# Substitutions in an antibody Fv against a RelE/ParE family toxin

The surface covered by this antibody Fv comprised a helical patch, the edge of some strands and several arginine-bearing loops. It belonged to a bacterial toxin of the RelE/ParE family, part of a type II toxin-antitoxin system.

Target sequence: MLRWLDAALADLRAIKKYIAEENPDAARRVIASIRSETNILLNQSTIGRVGRIADTRELVMSQYPYIVAYRELNGEVQILAVVHTSRRWPEQLAKTKK

Starting Fv: VH: QVQLKQSGPGLVQPSQSLSITCTVSGFSKRSGIRHWVRQSPGKGLEWLGVIFRDGATVYNTPFTSRLSINKDNSKSQVFFKMNSLQSNDTAIYYCARYSSPYTAALGYWGQGTLVTVSA VL: DILLTQSPVILSVSPGERVSFSCRASQSVFQRLHWYQQRTNGSPRLLIKYASNLVDGIPSRFSGSGSGTDFTLSINSVESEDIADYYCQQVLYPPITFGAGTKLELK

In silico complex, binder last:
């Protein structure tokens, strides 16, 4: 099972809004690409590299400058953040529930 | 057609501050992400930092204590300031911008500002 | 930090020859590698994005290949206007880093 946490959904909305200001069709394609590539985690949750934050992994998007931070917790893959390749990486994923 | 134009001084005294303004023209008023890169004989091309559309910045670690990148809310301008210059800061300083909001490829570059720090 | 090592330092070739530029990363950068040309007194010019994607307006004699740690830029038939320095750049995550460059010269 794969679940997008609220903060990761907010990241997607911010990315979509930013791109759509110049190119609405590209915004849709980028968001669709991120979601599609992330679905690999349903079957291969260890495919991402070990993350910069403890107990997390990172899936590098093949076509666009984003990295998806995720973890596996209680048999569920949780998407924690979508981070632009040049942005400061979060020191902690405050979006994470106890 | 997008153009990046840089202004700022060429000669700087040791321990002084460097200020360069990068102005975008000929395109969207939505000045977006702006990277700063310098080029010197000793270290080649060296990434200094970036400012995003929302004002967030990321600086290369050696420069975090003396580098400040800001933008004008009236748009089209990004300001680069670096304090405490020494002779090894002599370089050509570039501003650069992504080709599109969905790539991380620097398709637009300023003309460069040669900065010489006197001995 | 991700180190990019370019080789050779200098390539000397005759017009019409094929040349290849090497860039090796200290860790995998996937396809997150770009190539730039810089002519004397000019600013860097983007040639190839994401290892292999030719930028619009760049002559088709340029091509890029590779993924992970080992990348190649090629010019099928060198022309005199191709005399320049060539740099690779990784964009996986900050600090963004460049290779030291390879100089292409005619001889």
């Amino acid at each position: 099972m794969l679940r997008w946490l609220d903060a990761a959904l907010a990241d997607l909305r911010a990315i979509k809004k930013y791109i759509a200001e110049e190119n609405p069709d590209a915004a849709r394609r980028v968001i669709a690409s991120i979601r599609s590539e992330t679905n690999i985690l349903l079957n291969q949750s260890t495919i991402g590299r070990v993350g910069r934050i403890a107990d997390t992994r990172e899936l590098v998007m093949s076509q666009y400058p984003y990295i998806v931070a995720y973890r596996e917790l209680n048999g569920e893959v949780q998407i924690l953040a979508v981070v632009h390749t040049s942005r400061r990486w979060p020191e902690q994923l405050a979006k994470t529930k106890k | 057609q997008v153009q990046l134009k840089q202004s700022g001084p060429g000669l700087v005294q040791p321990s002084q501050s460097l200020s360069i303004t990068c102005t975008v023209s000929g395109f969207s008023k939505r000045s977006g992400i702006r990277h700063w890169v310098r080029q010197s004989p000793g270290k080649g091309l060296e990434w200094l930092g970036v400012i995003f559309r929302d004002g967030a910045t990321v600086y290369n670690t050696p420069f975090t204590s003396r580098l400040s990148i800001n933008k004008d809310n009236s748009k089209s301008q990004v300001f680069f300031k670096m304090n405490s210059l020494q002779s090894n800061d002599t370089a050509i300083y570039y501003c650069a911008r992504y080709s599109s909001p969905y790539t991380a490829a620097l398709g637009y570059w300023g003309q460069g500002t040669l900065v010489t720090v006197s001995a | 930090d991700i180190l990019l090592t370019q080789s050779p330092v200098i390539l000397s070739v005759s017009p019409g020859e094929r040349v290849s530029f090497s860039c090796r990363a200290s860790q995998s950068v996937f396809q997150r590698l770009h190539w730039y040309q810089q002519r004397t007194n000019g600013s860097p010019r983007l040639l190839i994005k994401y290892a292999s994607n030719l930028v619009d307006g760049i002559p088709s004699r340029f091509s890029g290949s590779g993924s992970g740690t080992d990348f190649t830029l090629s010019i099928n038939s060198v022309e005199s206007e191709d005399i320049a320095d060539y740099y690779c750049q990784q964009v996986l995550y900050p600090p963004i880093t460049f290779g030291a460059g390879t100089k292409l010269e005619l001889k």

Residues are numbered sequentially along each chain, not by an antibody scheme, and those labelled heavy or light belong to the binder. At the start, the heavy chain lay across the target's helical patch around Tyr18 and its loop from His84 to Arg88. The light chain covered target Arg49, Arg52 and the stretch from Val60 to Tyr66.

All structures and binding effects here were computed, and experiments would be needed to confirm them. Each mutant was made from, and compared with, the best design up to that point, called the baseline.

## Heavy Arg53 to Val

The predicted effect of heavy Arg53 to Val on binding was positive. In CDR-H2, the arginine had rested against target Tyr18 and formed a salt bridge with target Glu21. Valine kept only the Tyr18 contact, which suggested that the ion pair was dispensable and that a compact neighbour suited the ring. This mutant became the baseline.

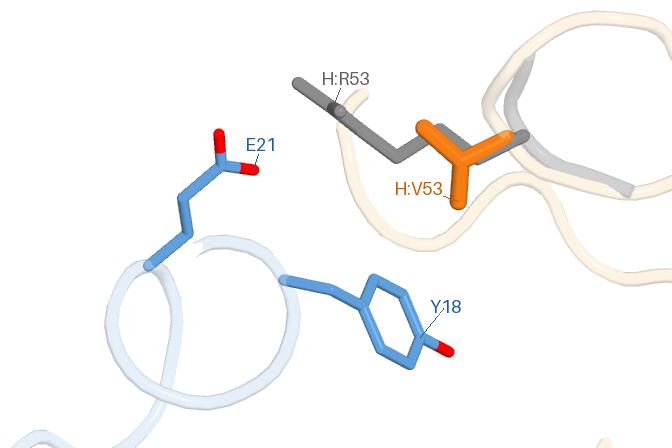
Heavy Arg53 to Val beside target Tyr18 and Glu21, with the old side chain gray, the new one orange and target residues blue. Only one of the repeated predictions is pictured each time, with dashes for its possible hydrogen bonds; the discussion ignores those that don't recur across predictions.

## Heavy Val58 to Tyr

With heavy Val58 changed to Tyr, affinity for the target was expected to fall. This CDR-H2 valine lay against target Arg87, and tyrosine reached target Arg88 as well. The added contact did not pay off, perhaps because a bulky ring fitted poorly beside the loop. Valine stayed.

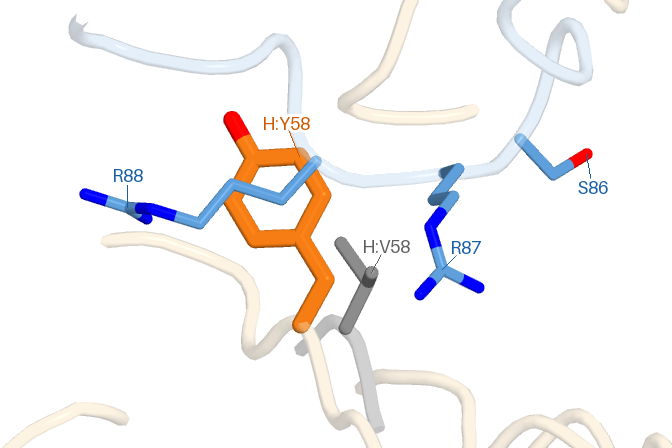
Heavy Val58 to Tyr with target Ser86, Arg87 and Arg88.

## Light Arg32 to Gly

Predicted affinity for the light Arg32 to Gly mutant went down. From CDR-L1, arginine had hydrogen-bonded to target Thr85 and to the backbone of target Met61, Tyr64 and Tyr66, while touching Val60 and Pro65. Glycine made no lasting contact. The position appeared to need a side chain able to reach that backbone, and arginine was retained.

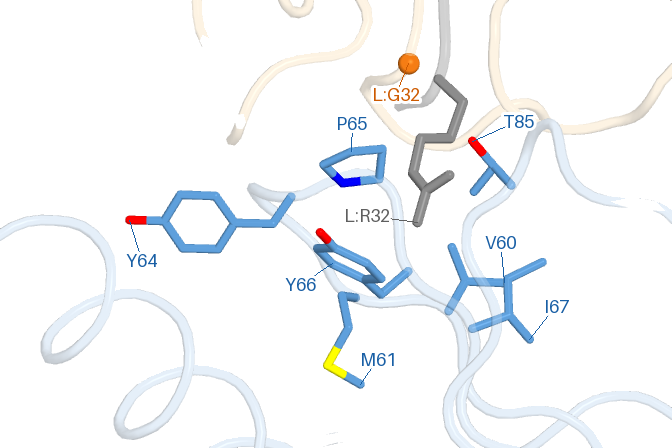
Light Arg32 to Gly with target Val60, Met61, Tyr64 to Ile67 and Thr85.

## Heavy Ile33 to Thr

On substitution of heavy Ile33 to Thr, modelled affinity stayed about where it was. The CDR-H1 isoleucine sat against target Tyr18, which the smaller, more polar threonine only grazed. That contact seemed to contribute little, and the baseline was unchanged.

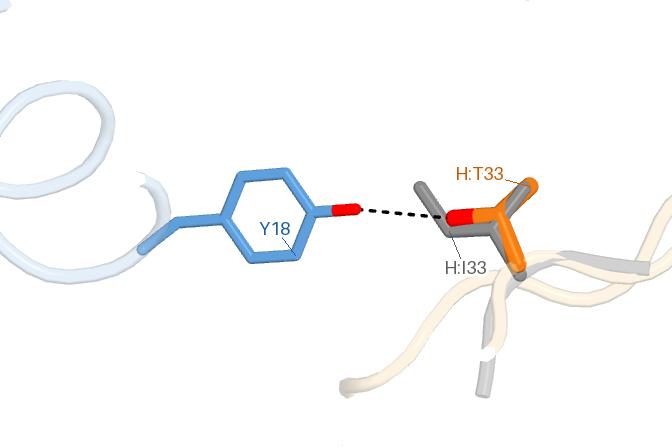
Heavy Ile33 to Thr beside target Tyr18.

## Light Tyr50 to Ile

According to the prediction, light Tyr50 to Ile made the binder far worse at holding the target. The CDR-L2 tyrosine had only brushed the target loop from Ser62 to Pro65, yet the mutant could not be placed on the target with confidence. Such faint contacts did not explain so large a drop. Tyrosine was kept.

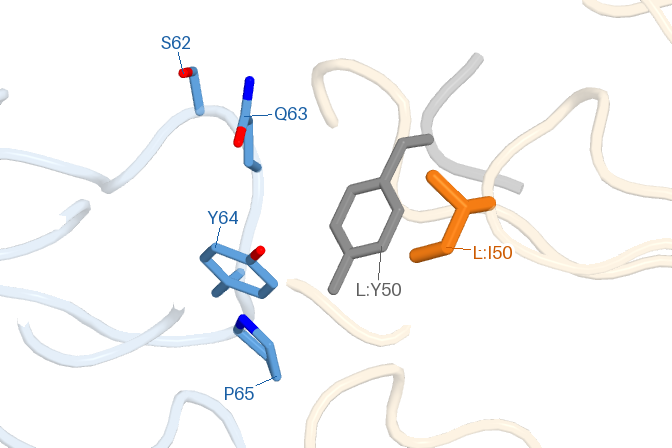
Light Tyr50 to Ile beside target Ser62 to Pro65.

## Light Phe30 to Leu

The computed effect of light Phe30 to Leu on binding was negative. The CDR-L1 phenylalanine touched both target Arg49 and Val60, whereas leucine touched only Val60. Nearby, light Arg32 lost its contact with target Pro65 and its bond to the Tyr66 backbone. Leucine may have failed because it offered Arg49 neither an aromatic face nor an opposite charge. It was not adopted.

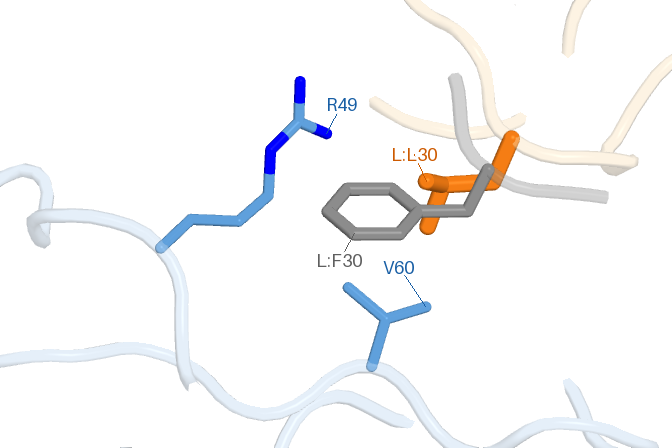
Light Phe30 to Leu with target Arg49 and Val60.

## Heavy Val58 to Thr

With heavy Val58 changed to Thr, affinity was expected to rise. Valine had simply rested on target Arg87, while threonine lay against target Arg88 and hydrogen-bonded to the backbone of Ser86 and Arg88. Threonine has nearly valine's shape, so its hydroxyl probably satisfied the loop's backbone without the bulk of tyrosine. Although light Arg32 lost its contacts with target Pro65 and Tyr66, this mutant became the baseline.

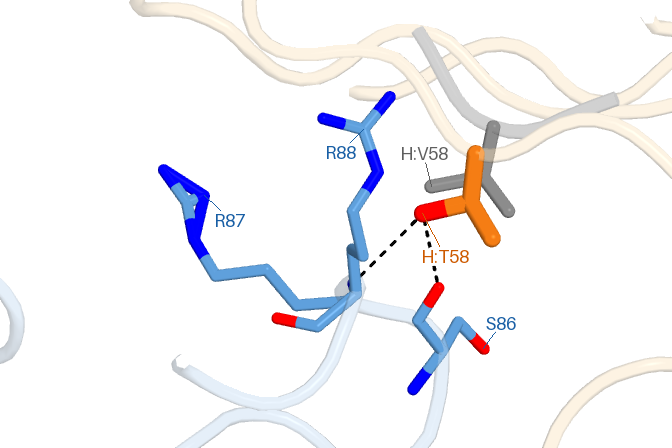
Heavy Val58 to Thr with target Ser86, Arg87 and Arg88.

## Heavy Val53 to His

Predicted affinity for the heavy Val53 to His mutant went up. Both side chains lay against target Tyr18, but histidine's flat ring may have matched it better.

Contacts also shifted elsewhere, leaving the cause uncertain. Light Arg32 regained target Pro65 and Tyr66 and bonded to Thr85, while heavy Arg30 and Arg97 lost their salt bridges to target Glu21 and Glu22, respectively. Histidine was carried forward.

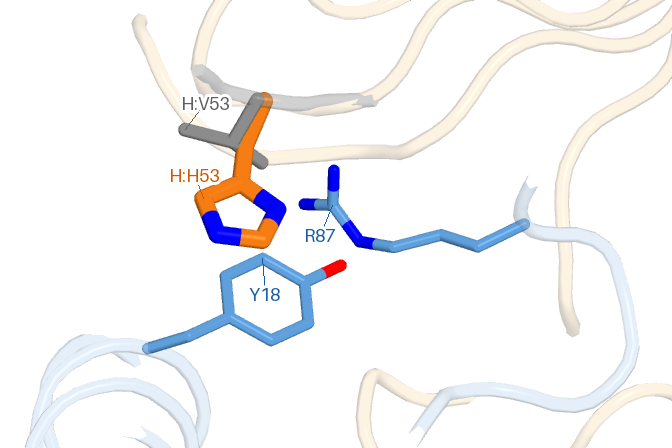
Heavy Val53 to His with target Tyr18 and Arg87.

## Light Gln31 to Lys

On substitution of light Gln31 to Lys, modelled affinity was essentially unchanged. Neither side chain made a stable target contact from this CDR-L1 position, so the added charge apparently had nothing to act on. Glutamine remained.

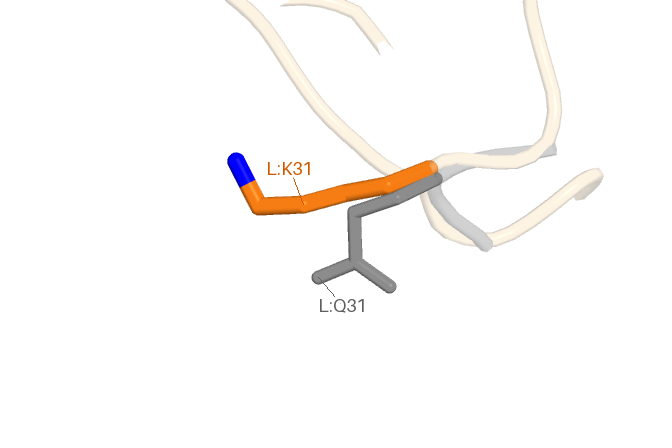
Light Gln31 to Lys, with no target residue close enough to be drawn.

## Light Leu92 to His

According to the prediction, light Leu92 to His weakened the binder's hold. The CDR-L3 leucine touched target Val60 and made a hydrogen bond from its backbone to target Thr85. Histidine kept only the Val60 contact.

Light Tyr93 picked up target Arg49, but light Ser28 lost its backbone bond to that arginine, and light Phe30 lost both Arg49 and Val60. The polar ring seemed to unsettle its neighbours, and leucine stayed.

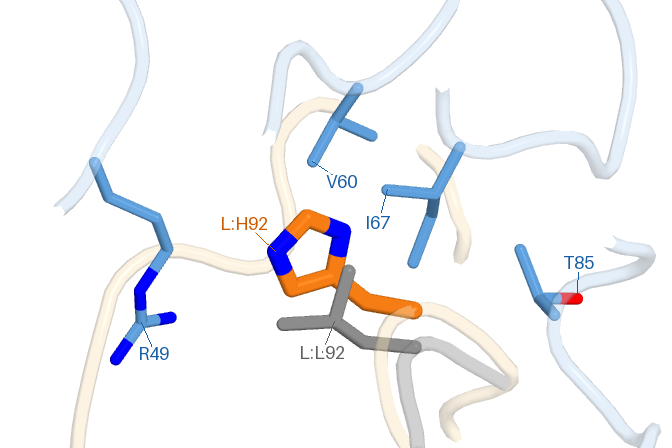
Light Leu92 to His with target Arg49, Val60, Ile67 and Thr85.

## Light Leu92 to Glu

The predicted effect of light Leu92 to Glu on binding was strongly negative. Glutamate gave up leucine's contacts with target Val60 and Thr85 for a salt bridge with target Arg49. Light Ser28 and Phe30 lost Arg49, and heavy Thr58 no longer lay against target Arg88.

Light Tyr93 gained Arg49 and heavy Arg97 recovered target Glu22, without making up the difference. A charge was probably a poor replacement for hydrophobic packing here, and the mutant was set aside.

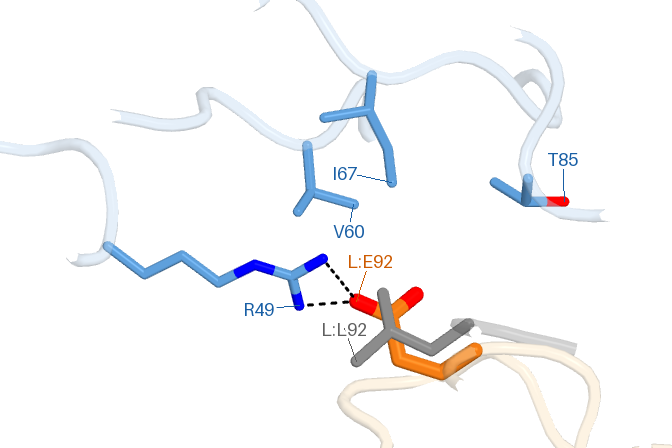
Light Leu92 to Glu with target Arg49, Val60, Ile67 and Thr85.

## Light Tyr50 to Glu

With light Tyr50 changed to Glu, affinity was expected to hold steady. Tyrosine had skimmed target Gln63 to Pro65, and glutamate made no persistent contact. Heavy Arg97 regained its salt bridge to target Glu22, while light Arg32 lost target Pro65, Tyr66 and Thr85.

The ring therefore seemed dispensable, so its loss alone was unlikely to explain the isoleucine result. The baseline kept tyrosine.

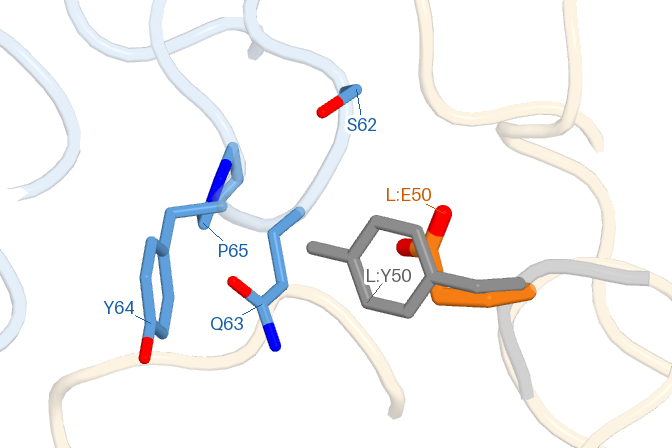
Light Tyr50 to Glu beside target Ser62 to Pro65.

## Light Arg32 to Gln

Predicted affinity for the light Arg32 to Gln mutant went up. Glutamine preserved the hydrogen bonds to the backbone of target Met61 and Tyr64 and lay against Val60, giving up arginine's contacts with Pro65, Tyr66 and Thr85. Light Gln31 settled on target Ser62 and light Tyr50 on Gln63 and Tyr64, although light Leu92 lost its backbone bond to target Thr85.

Unlike glycine, the neutral amide could still bond to the backbone, and its shorter reach may have let the neighbouring residues close in. This mutant became the baseline.

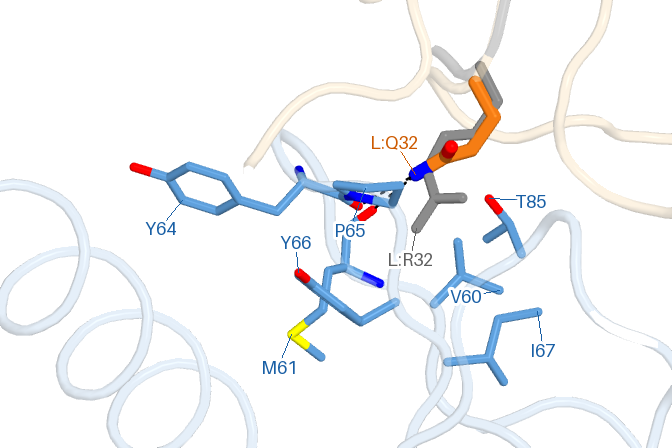
Light Arg32 to Gln with target Val60, Met61, Tyr64 to Ile67 and Thr85.

## Light Leu92 to Ile

On substitution of light Leu92 to Ile, modelled affinity stayed put. Isoleucine covered target Val60 as leucine had, though heavy Thr58 stopped resting on target Arg88. Either branched hydrophobic side chain appeared adequate, and leucine was retained.

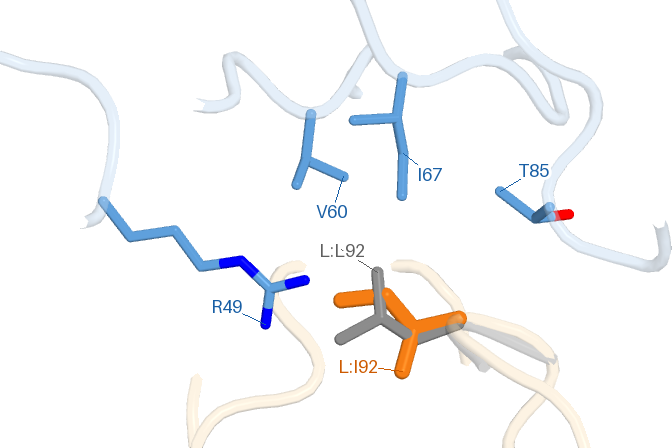
Light Leu92 to Ile with target Arg49, Val60, Ile67 and Thr85.

## Light Leu92 to Ala

According to the prediction, light Leu92 to Ala made the binder worse at holding the target. Alanine lost target Val60 and only grazed Arg49, Ile67 and Thr85. Further along CDR-L3, light Tyr93 lost target Arg52 and light Pro94 lost target Ser86. The position seemed to need bulk as well as nonpolar character, so leucine stayed.

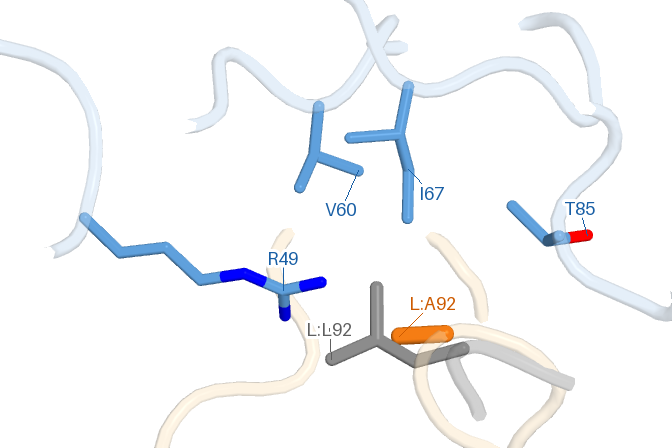
Light Leu92 to Ala with target Arg49, Val60, Ile67 and Thr85.

## Heavy Ala104 to Val

The computed effect of heavy Ala104 to Val on binding was strongly negative. Both side chains touched target Pro65 from CDR-H3, but in the mutant heavy Tyr98 lost its hydrogen bond to target Ser86. Valine's extra methyl groups may have crowded a tight spot and shifted the loop. Alanine was kept.

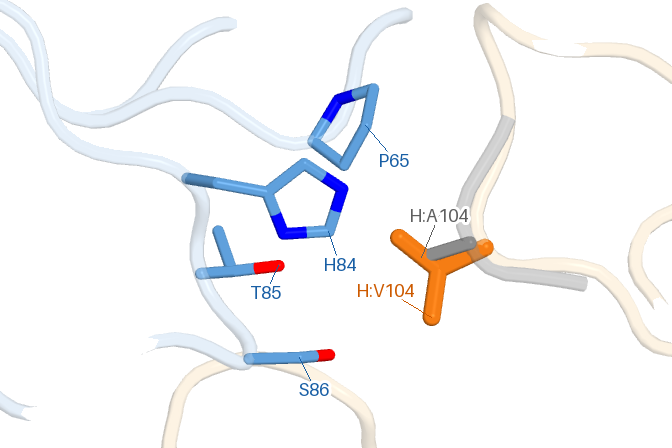
Heavy Ala104 to Val with target Pro65, His84, Thr85 and Ser86.

## Heavy Tyr102 to Phe

With heavy Tyr102 changed to Phe, affinity was expected to stay level. Both CDR-H3 rings nestled among target Ile19, Ala26, Val30 and Tyr64. This largely hydrophobic site apparently depended on the ring and gained little from the hydroxyl. Tyrosine remained.

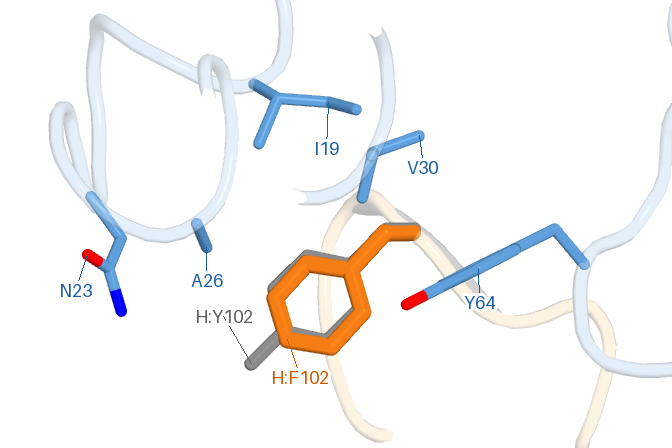
Heavy Tyr102 to Phe with target Ile19, Asn23, Ala26, Val30 and Tyr64.

## Light Phe30 to Glu

Predicted affinity for the light Phe30 to Glu mutant stayed about the same. Glutamate still touched target Val60 and replaced the ring's contact on target Arg49 with a salt bridge, while heavy Thr58 lost its packing against target Arg88. Unlike leucine, glutamate kept Arg49 engaged, which may explain why it was tolerated. The baseline kept phenylalanine.

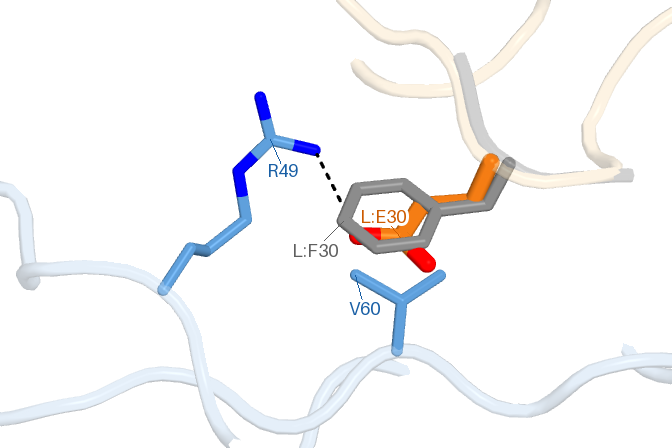
Light Phe30 to Glu with target Arg49 and Val60.

## The resulting design

The best design overall carried heavy Arg53 to His, reached by way of valine, heavy Val58 to Thr and light Arg32 to Gln. It was predicted to bind far better than the starting Fv, and its interface was modelled with confidence.

Final Fv: VH: QVQLKQSGPGLVQPSQSLSITCTVSGFSKRSGIRHWVRQSPGKGLEWLGVIFHDGATTYNTPFTSRLSINKDNSKSQVFFKMNSLQSNDTAIYYCARYSSPYTAALGYWGQGTLVTVSA VL: DILLTQSPVILSVSPGERVSFSCRASQSVFQQLHWYQQRTNGSPRLLIKYASNLVDGIPSRFSGSGSGTDFTLSINSVESEDIADYYCQQVLYPPITFGAGTKLELK

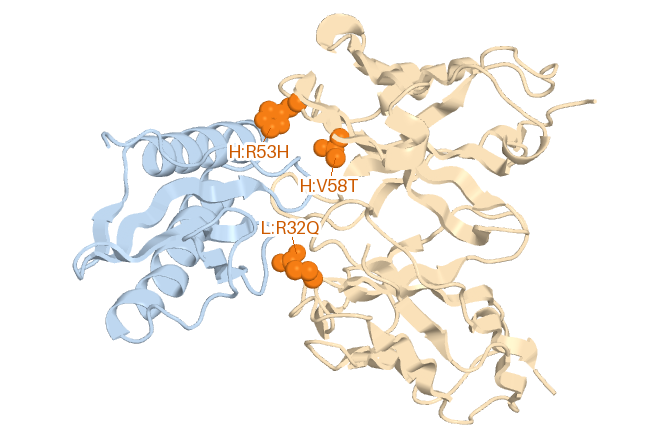
The final complex, with the target pale blue, the binder pale orange and side chains that differ from the start as orange spheres.

## What the predictions favored for this target

The predictions favored neutral polar side chains that reached the target's loop backbone: glutamine at light 32 for Met61 and Tyr64, and threonine at heavy 58 for Ser86 and Arg88. Heavy Phe52, Asp54 and Tyr98 also held the target's His84 to Arg87 stretch in the final model, but were never varied.

On the helical patch, the preferred residues were histidine at heavy 53 against target Tyr18 and either tyrosine or phenylalanine at heavy 102. Target Val60 was best served by leucine or isoleucine at light 92, and target Arg49 by phenylalanine or glutamate at light 30. Target Pro65 appeared to need a residue as small as alanine at heavy 104.

The predictions argued against added bulk at heavy 58 or 104, glycine at light 32, leucine at light 30, isoleucine at light 50, and small, polar or charged residues at light 92. Salt bridges alone were a poor guide, since predicted binding improved when heavy 53 gave one up and fell sharply when light 92 gained one at the expense of packing.